Designing a minibinder against a NIPSNAP domain

The target is a NIPSNAP domain-containing protein from Myxococcia. Its binding site runs along one helix and extends onto the neighboring strands and a loop. The binder is a helical protein of 72 residues. Nothing here was made or tested, so structures and binding effects alike are computed.

Target sequence: MADSGLLIGWDKVAAGRESHAVELWGEMLVYLRRLHAEGILDRFEPVLLGAHGGHLNGFVLVWGSLEHLEQLRNSEEFLLFNVRAQKTLDGFAVIRAHFGDEAAKILRLYGTA

Starting binder: SEEEEEQLEDVMIDAALFALFVLQIAPPSKRRKIIQIYEKYRDLIEDAAEEGGIEGARKKLREYMEEMERNN

Backbone model:
């Protein structure tokens, strides 16, 4: 399993944008499934969170090599998704995630600083 | 095949994730319709896979998403 990743998260669907969000969600699932089939993603896990009265109502965790994920983040198709998501989802963000051996690598950096 | 069965499972998972997203943002009055569309297409996707393989299933998934969008 790759130890590099992204969190694609949001708070909630923006008021009045519900139909746009439904369309976006379907397209995002198809897109991520394609990227996985092409080997760009090693894994992805959509997470729809239960009602809790707060922020953060969903996210997708994405695993891949650092090289593939950097190429993805700079791709025109992904950038278009980001623009659409920012207009549709409150609190939308794409955040670097660290797993497994990346944690150990980070600790080694603290030891050499 | 084992690969084809796994790919069909992914389509079925995506269909469920799509419906759950719609259901979580829909008013209570639309929940029954959302579930009805999902249950109908669950069977239709399997039928399409038998007739046209994984590509048939994926085409049916797109039709399902379009119908869900029209009704919500």
């Amino acid at each position: 399993m790759a130890d590099s990743g992204l969190l694609i998260g949001w708070d909630k669907v923006a008021a009045g944008r519900e139909s746009h969000a439904v369309e976006l969600w379907g397209e995002m699932l198809v897109y991520l499934r394609r990227l996985h089939a092409e080997g760009i993603l090693d894994r992805f896990e959509p997470v729809l969170l239960g009602a809790h009265g707060g922020h953060l109502n969903g996210f997708v965790l994405v695993w891949g090599s650092l090289e593939h994920l950097e190429q993805l983040r700079n791709s025109e198709e992904f950038l278009l998704f980001n623009v659409r998501a920012q207009k549709t989802l409150d609190g939308f963000a794409v955040i670097r995630a660290h797993f497994g051996d990346e944690a150990a690598k980070i600790l080694r950096l603290y030891g050499t600083a | 095949s084992e690969e084809e069965e796994e790919q069909l499972e992914d389509v079925m998972i995506d269909a469920a994730l799509f419906a759950l997203f719609v259901l979580q943002i829909a008013p209570p009055s639309k929940r029954r319709k959302i579930i009805q569309i999902y249950e109908k297409y669950r069977d239709l996707i399997e039928d399409a896979a038998e007739e046209g393989g994984i590509e048939g299933a994926r085409k049916k998934l797109r039709e399902y998403m379009e119908e869900m969008e029209r009704n919500n």

At the start, the binder's first helix lays Leu17, Phe18, Leu20, Phe21, Val22 and Ile25 against the site, while its Asp10 and Asp14 form salt bridges with target Arg33. Its third helix adds Met65 and Glu69. Each variant mutates the best binder so far, called the template, and is compared with it.

Relative to the starting template, Asp10Gly/Phe18Val is predicted to bind better. Glycine gives up the salt bridge to target Arg33 and accepts a backbone hydrogen bond instead. Phe18 packs on target Val22 and Gly26, whereas valine only grazes the helix. Binder Phe21 now reaches target Val13, and the backbone of binder Glu69 bonds to target Ser19, suggesting that less bulk lets the binder settle closer. Both mutations enter the template.

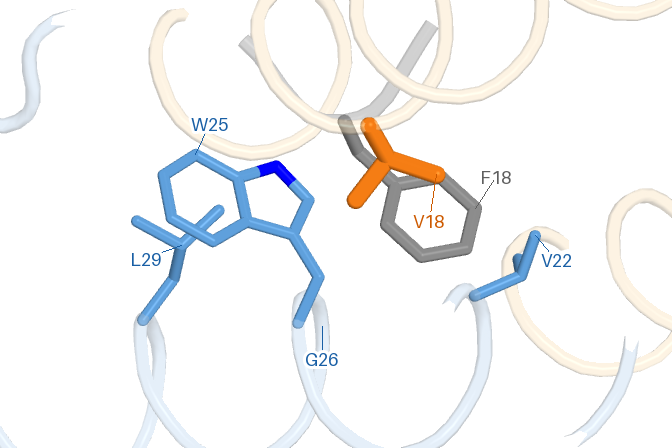
Phe18Val near target Val22, Trp25, Gly26 and Leu29, with the old side chain gray, the new one orange and the target blue, as in every close-up. Only one of the repeated predictions is pictured each time, with dashes for its possible hydrogen bonds; the text follows the consensus of the predictions, so the two can differ.

With Leu17Met/Val22Met, predicted binding comes out weaker than for the template. In the first helix, Met17 trades packing on target Leu29 for Trp25 and Leu48, while Met22 still meets target Val22. Binder Glu69 loses its hold on target Ser19, perhaps because the longer side chains shift the binder. The template stays.

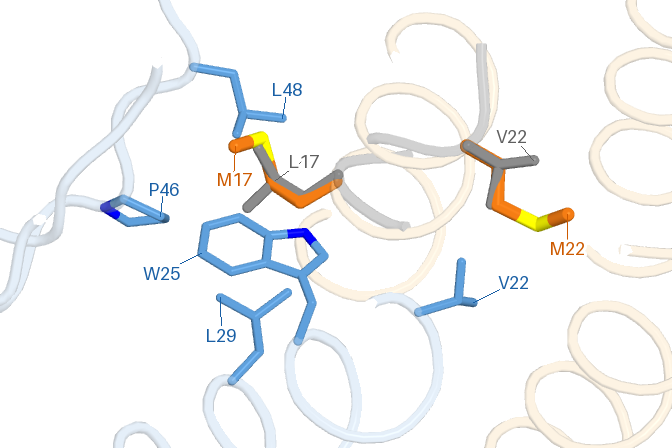
Leu17Met/Val22Met with target Val22, Trp25, Leu29, Pro46 and Leu48.

Val18Met/Ile25His is computed to be highly unfavorable for binding, and is dropped. The complex has no reliable arrangement from which to read new contacts. Methionine may crowd the target helix, or the more polar histidine may poorly replace Ile25, which packs on target Val13 and Glu18.

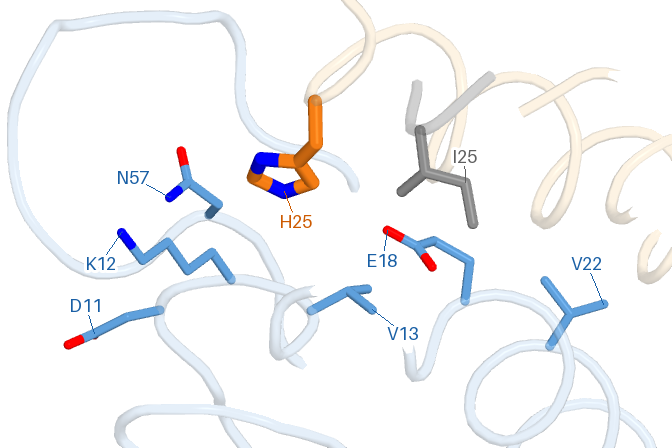
Ile25His with nearby target residues, including Val13, Glu18 and Val22.

Relative to the template, Glu50Arg/Glu69Ala is expected to bind better. Position 50, in the second helix, makes no lasting target contact with either residue. Glu69, however, puts a negative charge beside target Glu23. Alanine removes that repulsion, keeps the backbone bond to target Ser19 and packs on target Val22 and Glu23, making it the likelier contributor. Both mutations are kept.

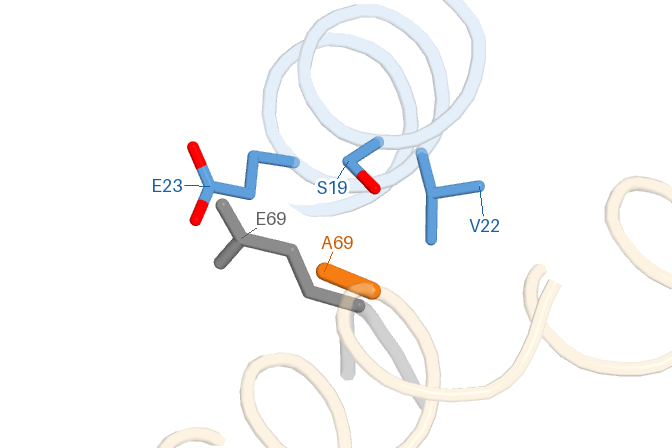
Glu69Ala beside target Ser19, Val22 and Glu23.

With Met65Ile, modelled binding comes out stronger than for the template. Both side chains pack on target Gly26, and binder Asn72 actually loses its contacts with target Glu18 and Ser19, so the contacts do not explain the gain. Glycine leaves a shallow patch on a helix, which the shorter, less flexible isoleucine may cover more readily. Ile65 joins the template.

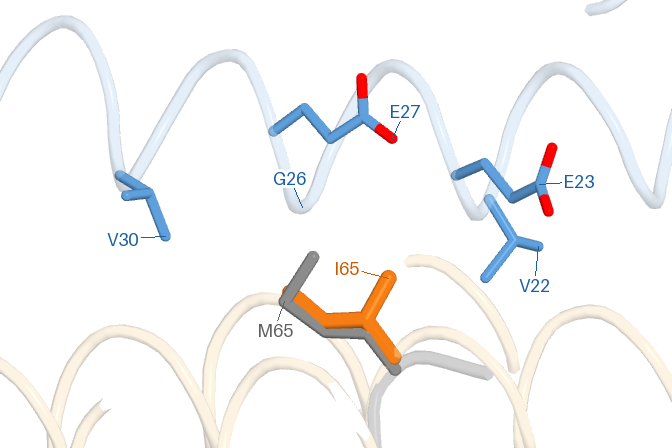
Met65Ile facing target Gly26, with Val22, Glu23, Glu27 and Val30 around it.

Met68Ile is predicted to be unfavorable for binding. This third-helix position only brushes target Val22 before and after, leaving the loss unexplained. The exchange that helps one helical turn earlier evidently does not transfer, and Met68 stays.

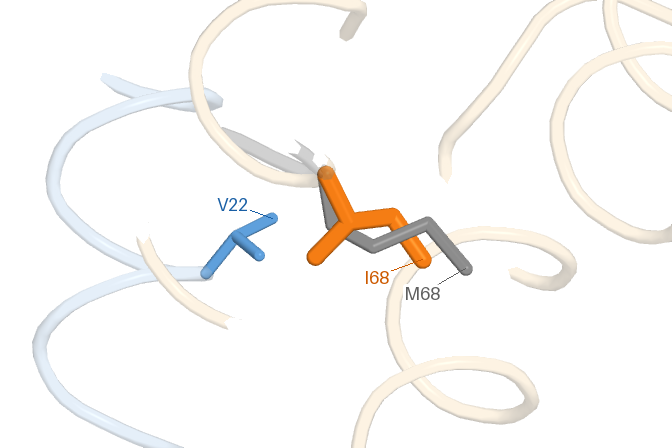
Met68Ile beside target Val22.

Relative to the template, Phe21Val/Leu61Val is expected to bind far worse. No convincing complex emerges, and the pair is discarded. Leu61 merely skims target Val30, but Phe21 sits among target Trp10, Val13, Ala21, Val22, Trp25 and Leu48. Valine would leave much of this hydrophobic pocket empty, so position 21 is the main suspect.

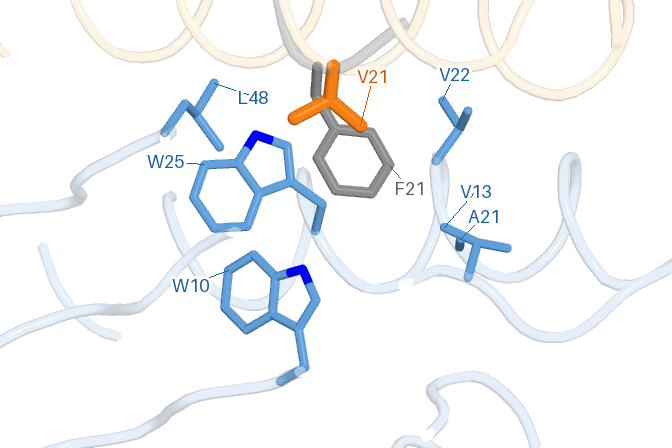
Phe21Val among target Trp10, Val13, Ala21, Val22, Trp25 and Leu48.

With Leu17Phe/Leu20Arg, computed binding comes out much weaker than for the template. Phe17 keeps the packing on target Leu29 and Pro46 and adds Leu48, but loses the backbone hydrogen bond to Trp25. Arg20 gives up most of leucine's contact with target Leu48 and brings a charge near that nonpolar residue. Either change could be costly, and neither is kept.

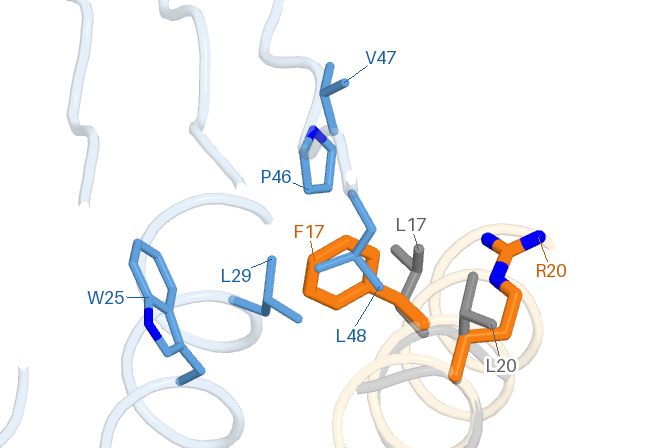
Leu17Phe/Leu20Arg with target Trp25, Leu29, Pro46, Val47 and Leu48.

Leu17Ile/Val18Ile is modelled as strongly unfavorable for binding, and is set aside. Ile17 packs on target Trp25, Leu29 and Pro46, and Ile18 presses on target Gly26 and Leu29 where valine hardly reaches. Yet the backbone bond to Trp25 disappears, and binder Leu20 leaves target Leu48. The added packing may come from wedging the helices apart.

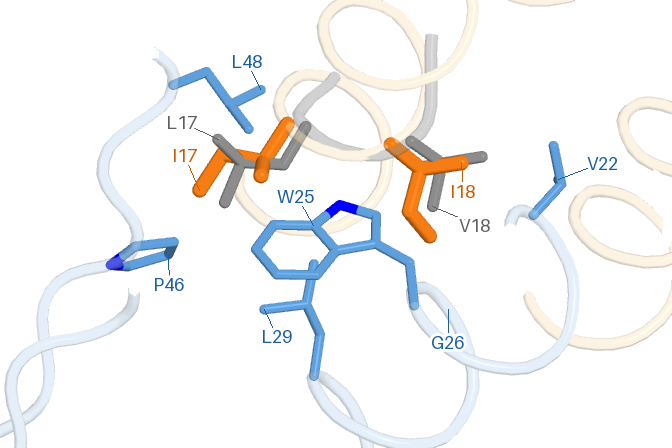
Leu17Ile/Val18Ile near target Trp25, Gly26, Leu29 and Pro46.

Relative to the template, Phe21Trp/Ala69Gly is predicted to bind far worse. Its placement on the target is too uncertain to interpret. Tryptophan may overfill the pocket that phenylalanine occupies, while glycine removes the methyl group resting on target Val22 and Glu23 and tends to destabilize helices. The template is unchanged.

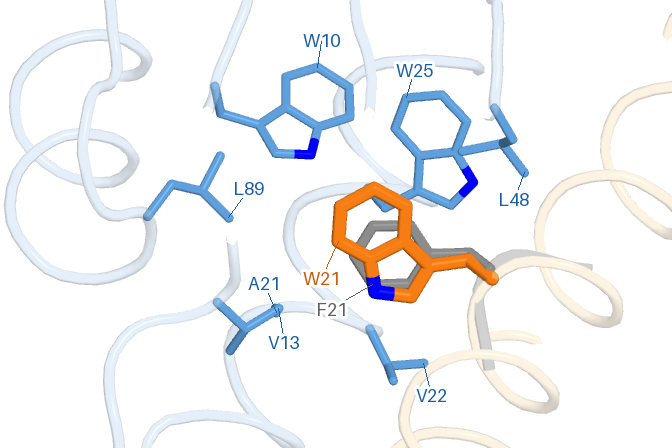
Phe21Trp among target residues including Trp10, Val13, Trp25, Leu48 and Leu89.

With Leu17Ile/Ala69Ser, predicted binding comes out far weaker than for the template, which again stays. This time Ile17 retains the backbone bond to target Trp25, so losing that bond cannot explain both isoleucine variants. Ser69 adds hydrogen bonds to target Ser19 but stops packing on Glu23, and binder Phe21 loses target Val13. Isoleucine's branch next to the backbone may suit position 17 poorly, though it is never tried alone.

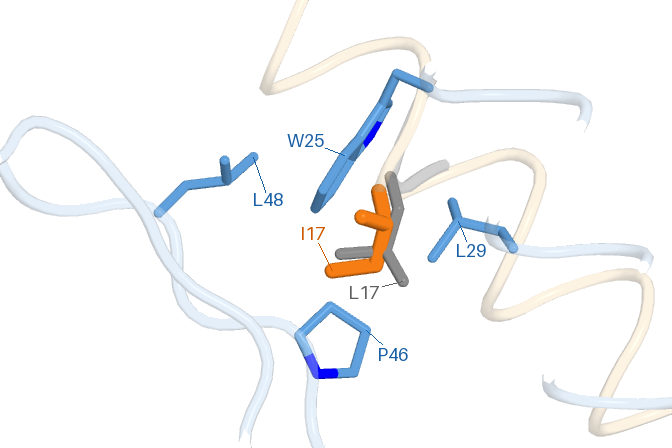
Leu17Ile with target Trp25, Leu29, Pro46 and Leu48.

Leu17Trp/Leu20Ser is computed to be roughly neutral for binding, and is not adopted. Trp17 keeps the backbone bond to target Trp25 and packs on Trp25, Pro46 and Leu48, giving up Leu29. Ser20 scarcely reaches target Leu48, and binder Phe21 loses target Val13. The large ring may cover what serine vacates, so size alone does not rule out a residue at 17.

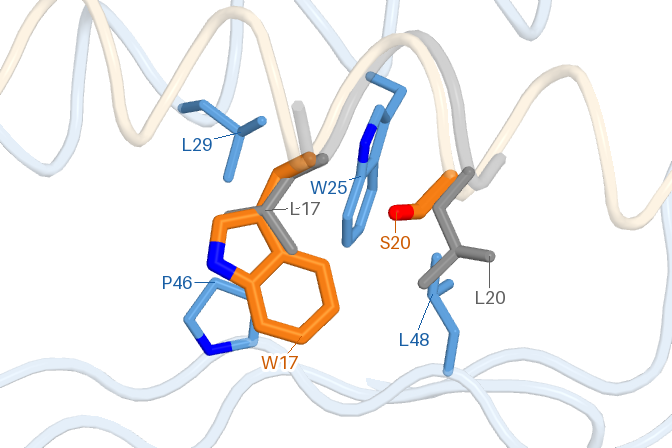
Leu17Trp/Leu20Ser with target Trp25, Leu29, Pro46 and Leu48.

Relative to the template, Asp14Phe/Val18Phe is expected to bind much worse. The binder finds no dependable position, and the pair is rejected. Phe14 cannot replace aspartate's salt bridge to target Arg33, and Phe18 restores bulk against the target helix. The starting binder does dock with Phe18, so that residue alone need not prevent a complex.

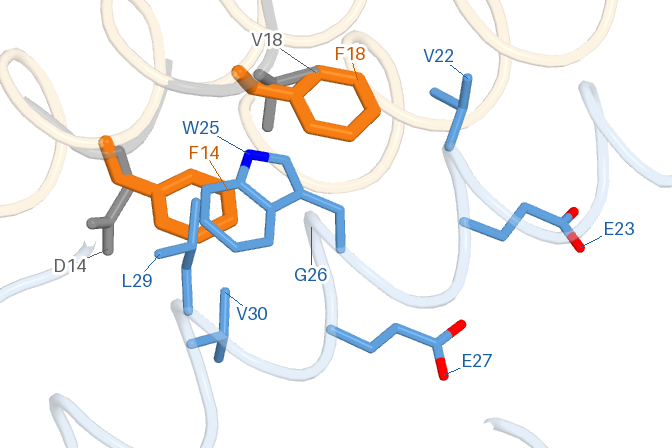
Asp14Phe/Val18Phe laid onto the template's pose, near target Trp25, Gly26, Leu29 and Val30.

With Ile13Leu/Ile25Leu, modelled binding comes out about equal to the template's. Position 13 still just grazes target Arg33, Leu25 packs on target Val13 and Glu18 as isoleucine does, and binder Asn72 picks up target Glu18. These first-helix positions appear to accept either isomer, and the template keeps its isoleucines.

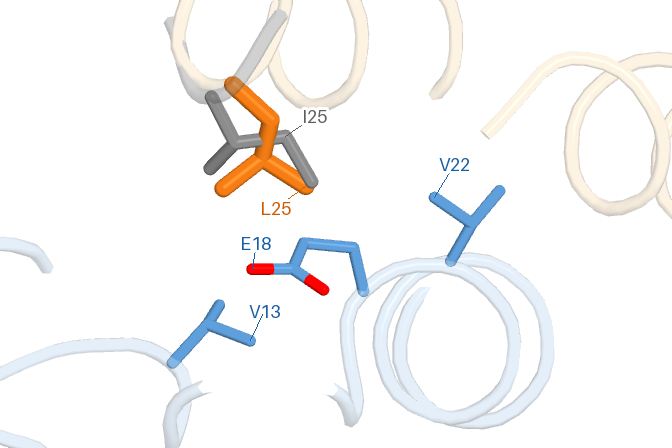
Ile25Leu near target Val13, Glu18 and Val22.

Leu20Gln/Lys60Met is predicted to be favorable for binding. Gln20 largely lets go of target Leu48, and position 60, in the third helix, has no persistent target contact before or after. The new interaction lies elsewhere: binder Gln24 hydrogen bonds to the backbone of target Asn57. The gain may therefore be indirect, and neither mutation can take sole credit. Both are carried forward.

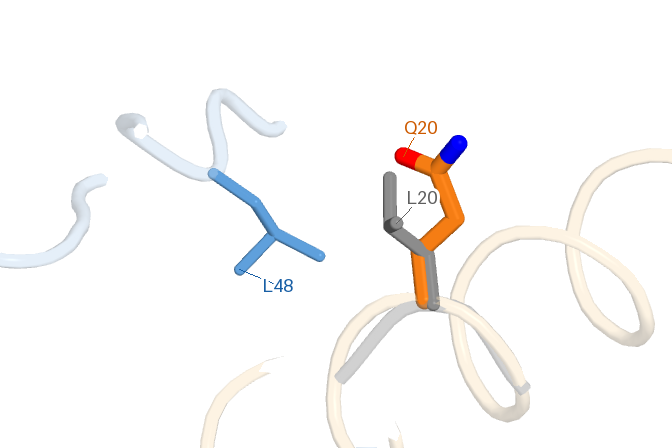
Leu20Gln beside target Leu48.

Relative to the template, Gly10Asp/Ile65Met is computed to bind far worse. Both mutations restore starting residues. Asp10 regains its salt bridge with target Arg33 at the expense of the backbone bond, Met65 still lies on target Gly26, and binder Arg62 loses a salt bridge to target Glu27. The earlier single mutation suggests that Met65 accounts for at least part of the loss. Gly10 and Ile65 remain.

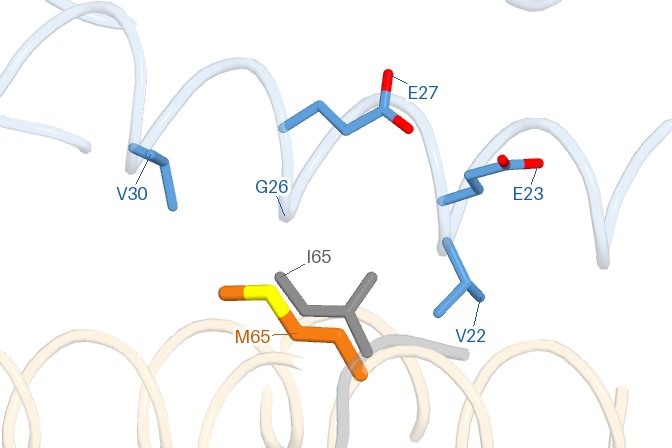
Ile65Met facing target Gly26, with Val22, Glu23, Glu27 and Val30 nearby.

With Ile13Glu/Val22Ala, predicted binding comes out stronger than for the template. Glu13 turns a glancing contact with target Arg33 into a salt bridge. Ala22 withdraws from target Val22, and binder Met68 and Asn72 now pack on that residue instead. Better charge pairing and more room for the third helix may both contribute, and both mutations are kept.

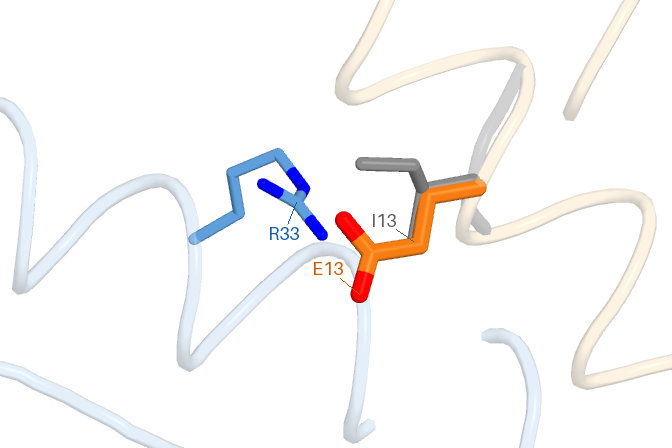
Ile13Glu beside target Arg33.

This last variant is the best overall. It has a confidently modelled interface and is predicted to bind far better than the starting binder.

Final binder: SEEEEEQLEGVMEDAALVAQFALQIAPPSKRRKIIQIYEKYRDLIEDAAREGGIEGARKMLREYIEEMARNN

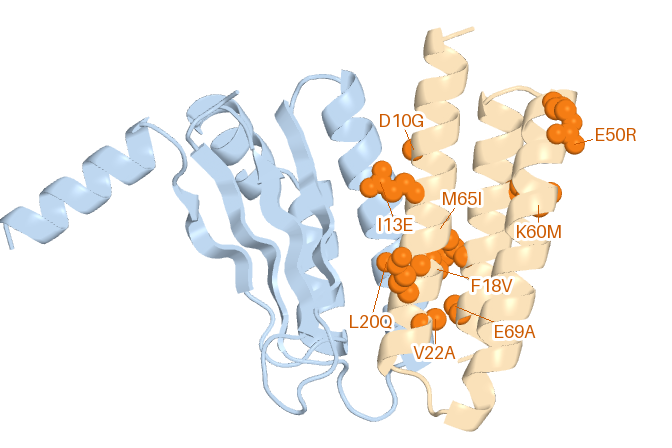
The final complex, with the target pale blue, the binder pale orange and side chains that differ from the start as orange spheres.

The predictions favor a hydrophobic core centered on binder Phe21, in the pocket lined by target Trp10, Val13, Ala21, Val22, Trp25 and Leu48. Beside it, binder Leu17 packs on target Leu29 and Pro46 and bonds through its backbone to Trp25, while isoleucine or leucine at binder position 25 covers target Val13 and Glu18. Along the target helix, compact nonpolar binder residues are preferred: Val18, Ala22, Ile65 and Ala69, with methionine retained at 68.

At the edges, the favored binder meets target Arg33 with the acids Glu13 and Asp14 and the backbone of Gly10. Its position 20 can be polar, and its Gln24 bonds to the backbone of target Leu49 and Asn57.

The predictions argue against an acid at binder position 69 beside target Glu23, added bulk at 18 or 22, isoleucine at 17 or 68, and a smaller or larger residue in place of Phe21. Only the preferences at 65 and 68 rest on single mutations; the others are inferred from pairs and are less certain.